User: What is the starting design, and how does it sit on its target?

Target, a DUF4347 domain-containing protein from Oscillatoriales: MNTLTKFNKNNLFVDFNSDRSTEIAIIDPTIPECDRILNGIKTDTETYILKNQPDAIEQIAKILAKHTEIAALHIISHGSPGTLYLGKTELNNSNIENYKQQLQQWRKALTTNASIILYGCEIAAGNTGNQLLIKLHQLTGAK

Starting nanobody: DVQLQASGGGSVQAGGSLRLSCVASQNNFDFFQAGWYRQVPGSQRERVALIKGDRIYYAGSVEGRFTISRDNAKNSIYLQMNNLKPEDSAVYYCRALRYGDYWGQGTQVTVSS

Modelled complex:
Amino acid sequence: MNTLTKFNKNNLFVDFNSDRSTEIAIIDPTIPECDRILNGIKTDTETYILKNQPDAIEQIAKILAKHTEIAALHIISHGSPGTLYLGKTELNNSNIENYKQQLQQWRKALTTNASIILYGCEIAAGNTGNQLLIKLHQLTGAK
Amino acid sequence: DVQLQASGGGSVQAGGSLRLSCVASQNNFDFFQAGWYRQVPGSQRERVALIKGDRIYYAGSVEGRFTISRDNAKNSIYLQMNNLKPEDSAVYYCRALRYGDYWGQGTQVTVSS
């Protein structure tokens, strides 16, 4: 590692790594006009657009496999109460256990205090939405 | 799978110009987030220019001298480098993020004083 990450107290602390991002954005391929959504996200966030193919959870796992210490995972998708729609994948309370291994692989890339931020309308709504969020937190370790 | 092929490097005198090209193997490849990076041996890779959606960003050291452009119909991004300086000498890599993180193999730029 050729990065110099620490200085004495008279210098500004600088941890430059232009290739390292602490945030990743994942965009469902059917979401129009992503630029407006991305305006609220850090400029150095790595942004990926999924293939409109099964299995979106595995696609995210493969992207995250090349990363460590991700502090925030932004998922821009369609949704309904208790359901996340990503391309051709529907993630809900009834099938989330089918993705256990892939979701546990997400955990390996995330920091201890990482956030998963869902931009789908009303995914978290009601008891059904809360149950989905609990299961997702249990499997990924993120809040 | 997508592969990126960088070209256009070479040797030039200080003050000269070069145009780098990066071609994707997939037709009509959308370079939604893409950029150019450079690396001198023994140093970290530096981001030189970035396209993200409709926005373009440059490193301060190259702003006003370098121009990134995108032509999705030709599966290409470009870096026009004007008023080159010896400190611009490096291997230049293109990068694109789409379904994954793709890097070109690099093209050497050498600027002599």
């Amino acid at each position: 590692m050729n990065t110099l990450t620490k200085f004495n107290k008279n210098n500004l602390f600088v941890d430059f790594n232009s290739d390292r991002s602490t945030e990743i954005a994942i965009i469902d391929p059917t979401i129009p006009e992503c630029d407006r959504i991305l305006n609220g996200i850090k400029t150095d966030t790595e942004t990926y657009i999924l293939k409109n193919q099964p299995d979106a959870i595995e696609q995210i796992a493969k992207i995250l496999a090349k990363h460590t210490e991700i502090a925030a995972l932004h998922i821009i998708s369609h949704g309904s109460p208790g359901t996340l729609y990503l391309g051709k994948t529907e993630l809900n309370n009834s099938n989330i256990e089918n993705y256990k291994q892939q979701l546990q692989q997400w955990r390996k890339a995330l920091t201890t205090n990482a956030s998963i931020i869902l931009y789908g309308c009303e995914i978290a709504a009601g008891n059904t939405g809360n149950q989905l969020l609990i299961k997702l937190h249990q499997l990924t370790g993120a809040k | 799978d997508v592969q990126l092929q960088a070209s256009g490097g070479g040797s030039v005198q200080a003050g000269g110009s070069l145009r780098l090209s990066c071609v994707a193997s997939q037709n009509n490849f959308d370079f939604f987030q893409a950029g150019w990076y450079r690396q001198v041996p023994g140093s970290q890779r530096e981001r030189v220019a970035l396209i993200k959606g409709d926005r373009i960003y440059y490193a301060g050291s190259v702003e006003g001298r370098f121009t990134i452009s995108r032509d999705n119909a030709k599966n290409s991004i470009y870096l026009q480098m004007n008023n080159l300086k010896p400190e611009d000498s490096a291997v230049y890599y293109c990068r694109a993020l789409r379904y994954g993180d793709y890097w070109g193999q690099g093209t050497q730029v050498t600027v002599s004083s």

Advisor: All structures and changes in binding here are computed, not measured. Numbering is sequential along each chain. The binder's CDR3 lies along the target's E46–I49 strand, CDR1 touches that strand and the helix at L38, and CDR2 reaches target N39 and T43. Binder D54 and D101 sit near like charges, target D35 and E46.

User: What do Y57D and D101A do to affinity?

Advisor: They leave predicted affinity about the same, so the start remains the working design. In CDR2, D57 adds a hydrogen bond to target T43. In CDR3, A101 removes the like charge but nearly loses target Y48. The pose shifts, and gains and losses may cancel.

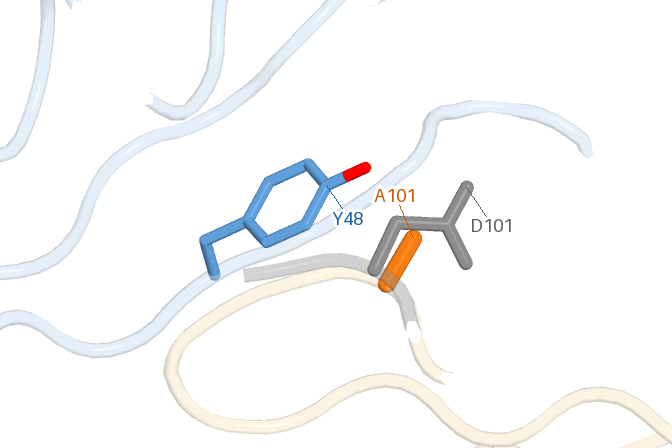
D101A beside target Y48, with the old side chain gray, the new one orange and target residues blue. Only one of the repeated predictions is pictured each time, with dashes for its possible hydrogen bonds; a bond that most other predictions lack is treated as absent in the text.

User: True or false: the Q33S, Y99V variant binds less tightly than the working design.

Advisor: True, far less tightly in the prediction, with no reliable pose. Q33 in CDR1 hydrogen-bonds to target T47, and Y99 in CDR3 rests against target L50 and K51. The shorter replacements may not reach.

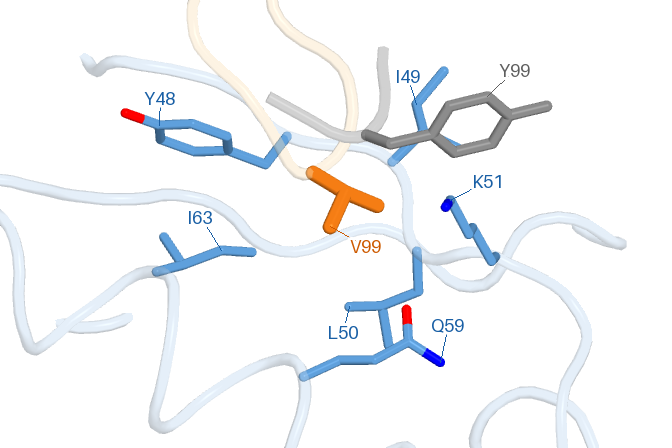
Y99V near target L50 and K51.

User: How do R55S and Y57S look for binding?

Advisor: Poor; predicted binding deteriorates and the placement is uncertain. R55 in CDR2 hydrogen-bonds to target N39, while Y57 covers target T43. Serines are probably too small to keep both contacts.

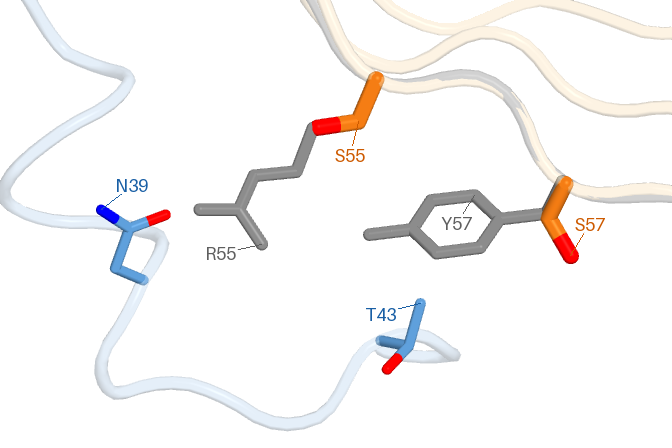
R55S and Y57S overlaid on the earlier pose, by target N39 and T43.

User: Classify L97F, R98V, Y99M and D101L: enhancing, neutral or detrimental?

Advisor: Strongly detrimental, as modelled. These CDR3 positions line the target from E46 to K51, with R98 pairing backbones with target I49. No clear pose emerges, so simply making the loop more hydrophobic seems insufficient.

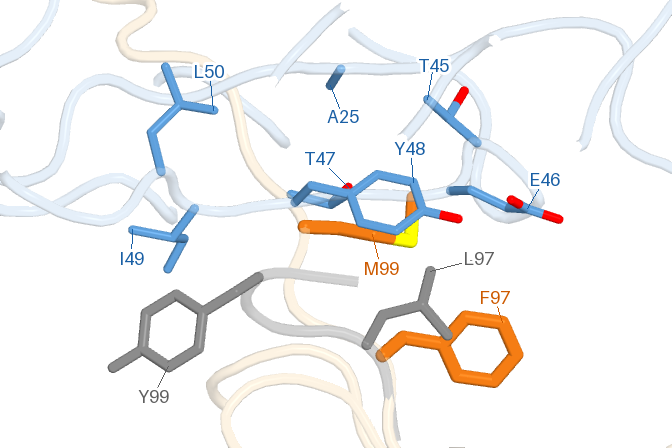
Y99M and L97F overlaid on the earlier pose, along target E46–L50.

User: What happens to affinity with Y57K, R95G, L97G and D101M?

Advisor: Predicted affinity falls, and the pose is unresolved. The CDR3 glycines remove R95's salt bridge to target E46 and L97's packing against target E46 and Y48. That is a plausible cause, though the other mutations may contribute.

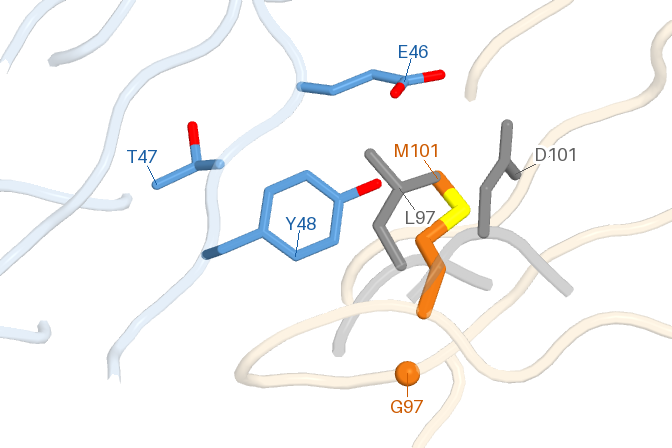
D101M and L97G near target E46, T47 and Y48.

User: True or false: F32K with R95K weakens binding.

Advisor: True, and the predicted loss is large, with no dependable pose. F32 in CDR1 sits against target C34, L38, T47 and I49, a mostly nonpolar patch ill suited to a charge. K95 stays positive but may not reproduce arginine's salt bridge.

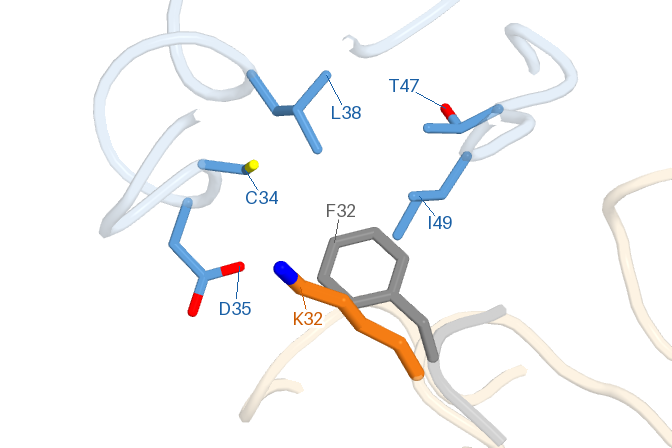
F32K overlaid on the earlier pose, by target C34, L38, T47 and I49.

User: How about D30Y, F32P, R55K and R98L?

Advisor: Promising: predicted binding improves, and this becomes the working design. In CDR1, Y30 hydrogen-bonds to target D35 and touches L38, where the aspartate had no lasting contact; compact, nonpolar P32 keeps target L38, T47 and I49. K55 still touches target N39 without the hydrogen bond, and L98 preserves the backbone pairing. The pose also shifts, so no single mutation earns the credit.

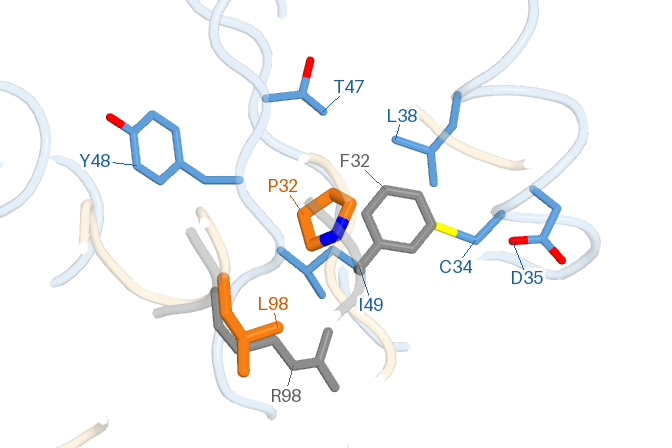
F32P and R98L near target L38, T47 and I49.

User: Are Y30F, L50P, D54G and Y57S enhancing, neutral or detrimental?

Advisor: Detrimental, by prediction. F30 keeps its packing but lacks the hydroxyl that bonded to target D35. In CDR2, positions 50 and 57 let go of target T43, and G54 loses the hydrogen bonds D54 now makes to target N39. The thinner contact probably accounts for it.

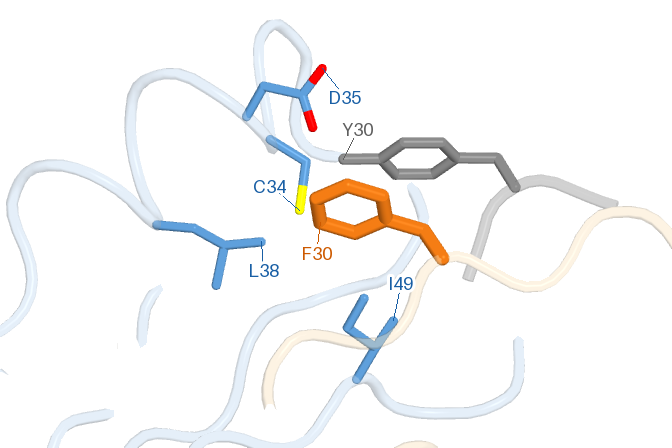
Y30F beside target D35 and L38.

User: What do L97W and G100I do to affinity?

Advisor: They sharply reduce predicted affinity, leaving no convincing pose. In CDR3, L97 already fits against target E46 and Y48, and G100 just grazes Y48. Added bulk may crowd the strand.

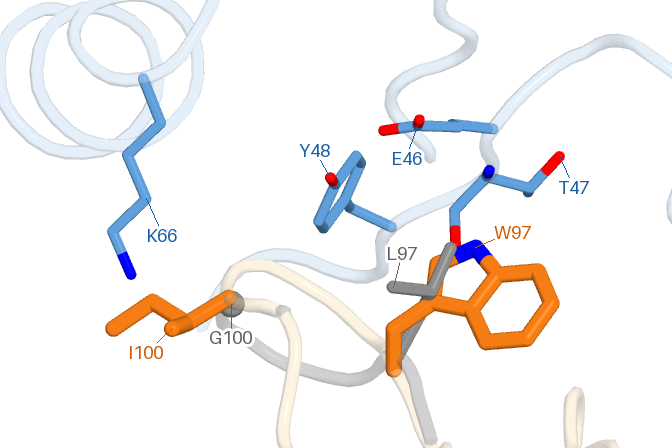
L97W and G100I overlaid on the earlier pose, by target E46 and Y48.

User: True or false: the G53E, D101H variant binds less tightly.

Advisor: True, much less tightly as computed, and its placement is unclear. H101 removes a like charge near target E46, but G53 in CDR2 skims target L38 and N39, where a glutamate may not fit.

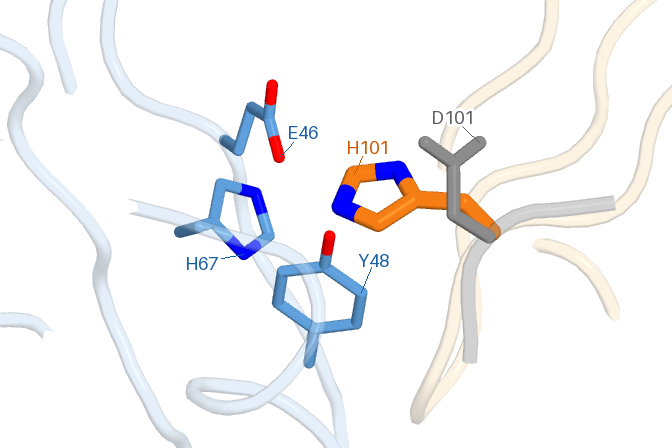
D101H overlaid on the earlier pose, by target E46 and Y48.

User: How do G53L and Y99R look?

Advisor: Very poor; predicted binding drops steeply, without a settled pose. Leucine adds bulk beside the target helix, while arginine replaces the ring lying against target L50 and K51 and could repel that lysine.

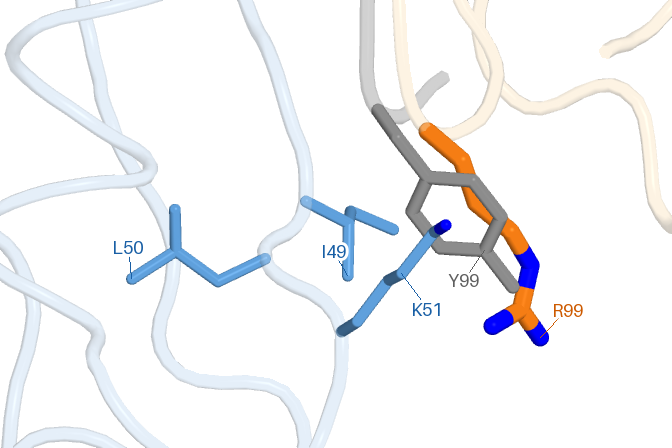
Y99R overlaid on the earlier pose, by target L50 and K51.

User: How would you classify G53A with R95Y?

Advisor: Strongly detrimental in the prediction, with no firm pose. Tyrosine cannot form R95's salt bridge to target E46, and even alanine's methyl may crowd the target helix. Either could be responsible.

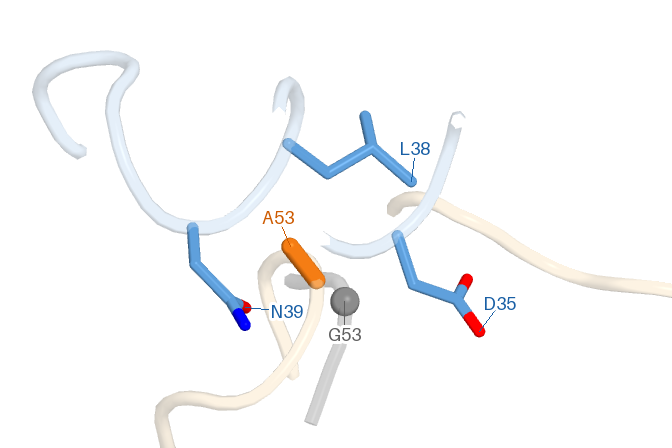
G53A overlaid on the earlier pose, by target D35, L38 and N39.

User: What happens to affinity with G53N, Y57A, R95Y and G100S?

Advisor: Computed affinity falls a long way, and the pose is uncertain. The salt bridge to target E46 goes, as does the ring on target T43. Replacing both glycines may also restrict the loops' shapes.

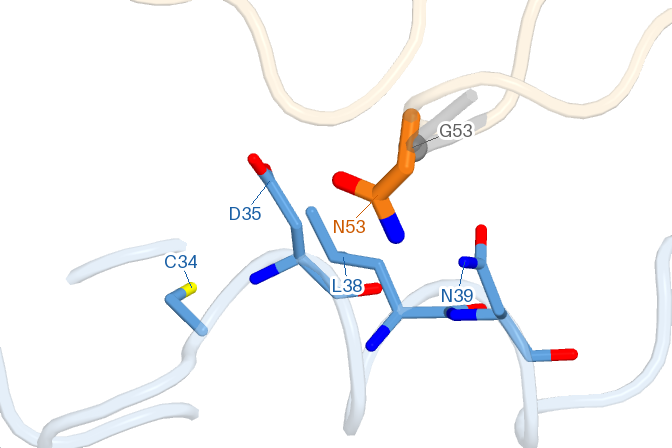
G53N overlaid on the earlier pose, by target L38 and N39.

User: True or false: N28G with D54T weakens binding.

Advisor: False; it is predicted to bind more tightly and becomes the working design. T54 keeps the hydrogen bonds to target N39 and now touches target D35, plausibly because the repelling charge is gone. Position 28 in CDR1 has no stable contact either way but could affect loop shape. Binder Y30 loses target D35 and L38.

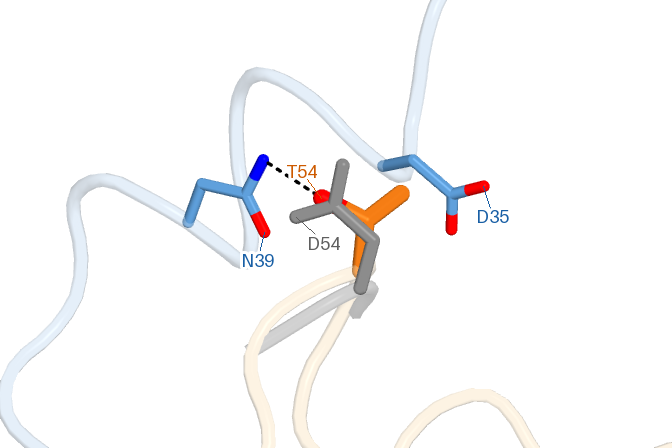
D54T beside target D35 and N39.

User: How do L50D and L98I look for binding?

Advisor: Very poor, as modelled, with no trustworthy pose. Aspartate puts a charge where the binder's L50 meets target T43. Isoleucine branches closer to the backbone than leucine, which may disturb the fit against target I49.

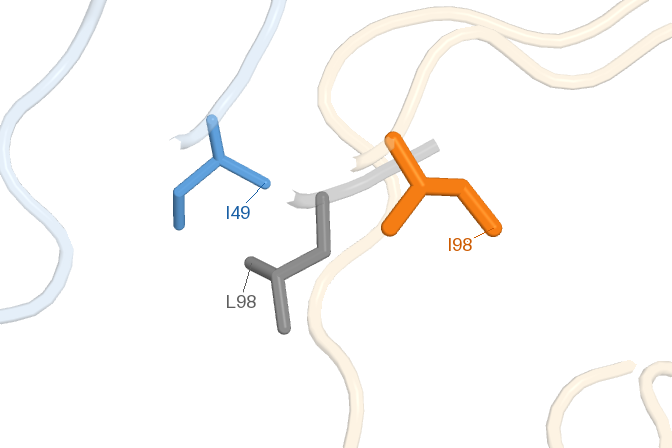
L98I beside target I49.

User: Are G53N and L98P enhancing, neutral or detrimental?

Advisor: Strongly detrimental by prediction, and the pose is unresolved. Proline lacks a backbone NH, so it probably disrupts pairing with target I49, while asparagine may crowd the target helix.

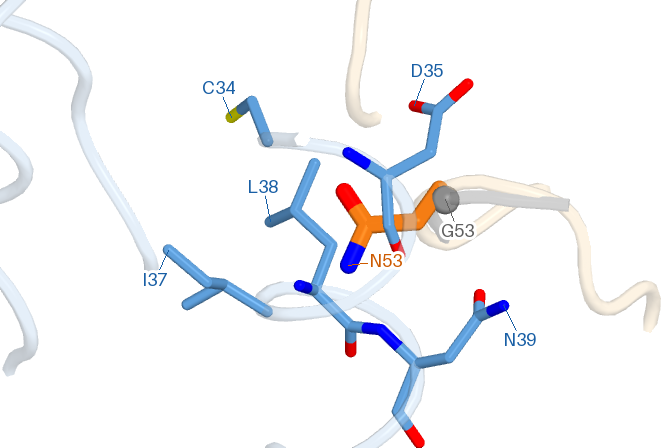
G53N overlaid on the earlier pose, by target D35, L38 and N39.

User: What do L98I and Y99F do to affinity?

Advisor: They greatly reduce predicted affinity. I98 keeps the backbone bond to target I49 but loses its packing there, and F99 holds target K51 but not L50. CDR1 actually gains contacts, so these changes hardly explain the size of the drop.

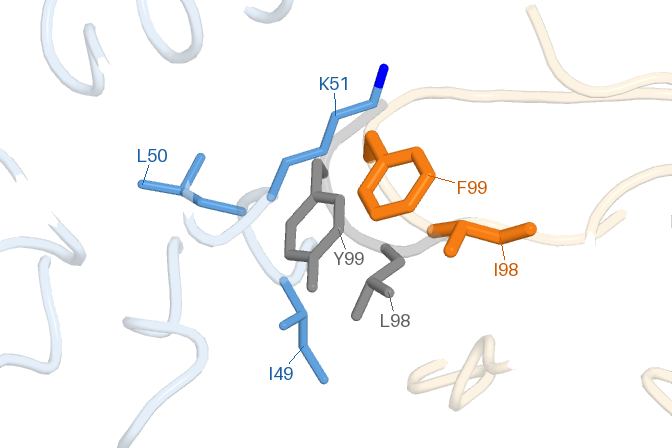
Y99F and L98I along target I49, L50 and K51.

User: True or false: the F29L, Y57D variant binds less tightly.

Advisor: False; predicted binding is tighter, and it becomes the working design. D57 touches target T43 as the tyrosine did. L29 in CDR1, like F29, has no lasting contact, but binder Y30 trades target I49 for D35 and L38, and P32 regains L38. CDR1 may be better seated, though neither mutation is tested alone.

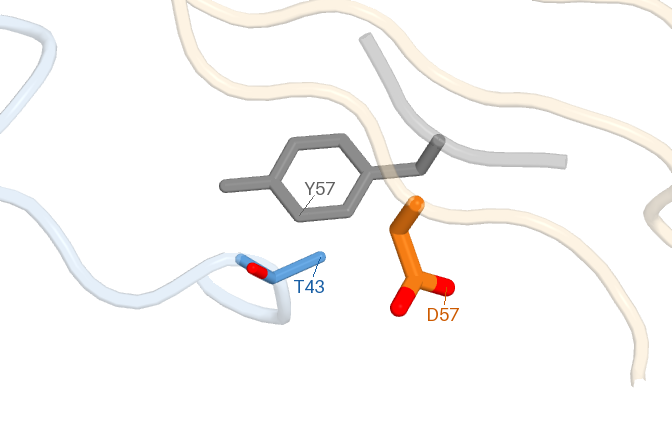
Y57D beside target T43.

User: Which design is best overall?

Advisor: This one, carrying N28G, F29L, D30Y, F32P, D54T, R55K, Y57D and R98L. Its predicted binding is far better than the start's, with moderate confidence in the interface.

Final nanobody: DVQLQASGGGSVQAGGSLRLSCVASQNGLYFPQAGWYRQVPGSQRERVALIKGTKIDYAGSVEGRFTISRDNAKNSIYLQMNNLKPEDSAVYYCRALLYGDYWGQGTQVTVSS

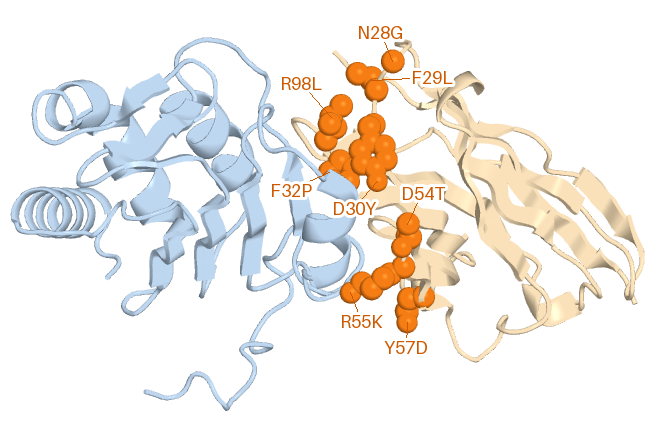
The final complex, with the target pale blue, the binder pale orange and changed side chains as orange spheres.

User: What does this target want from a binder?

Advisor: The predictions favor a CDR3 laid along the target strand: R95 for the salt bridge to target E46, L97 against Y48, L98 pairing backbones with I49, and Y99 on the target's L50 and K51.

At the helix, they favor Y30 bonding to target D35, nonpolar P32 against L38, and neutral T54 with K55 at N39. Binder Q33 and K52 supply hydrogen bonds around target T47, and the binder's L50 and D57 cover target T43.

They disfavor replacing the binder's G53 or R95, adding charge at 32 or 50, putting bulk at 97 or 100, and using proline or β-branched residues at 98. Every variant combines mutations, so these preferences are inferences, and real binding remains unknown.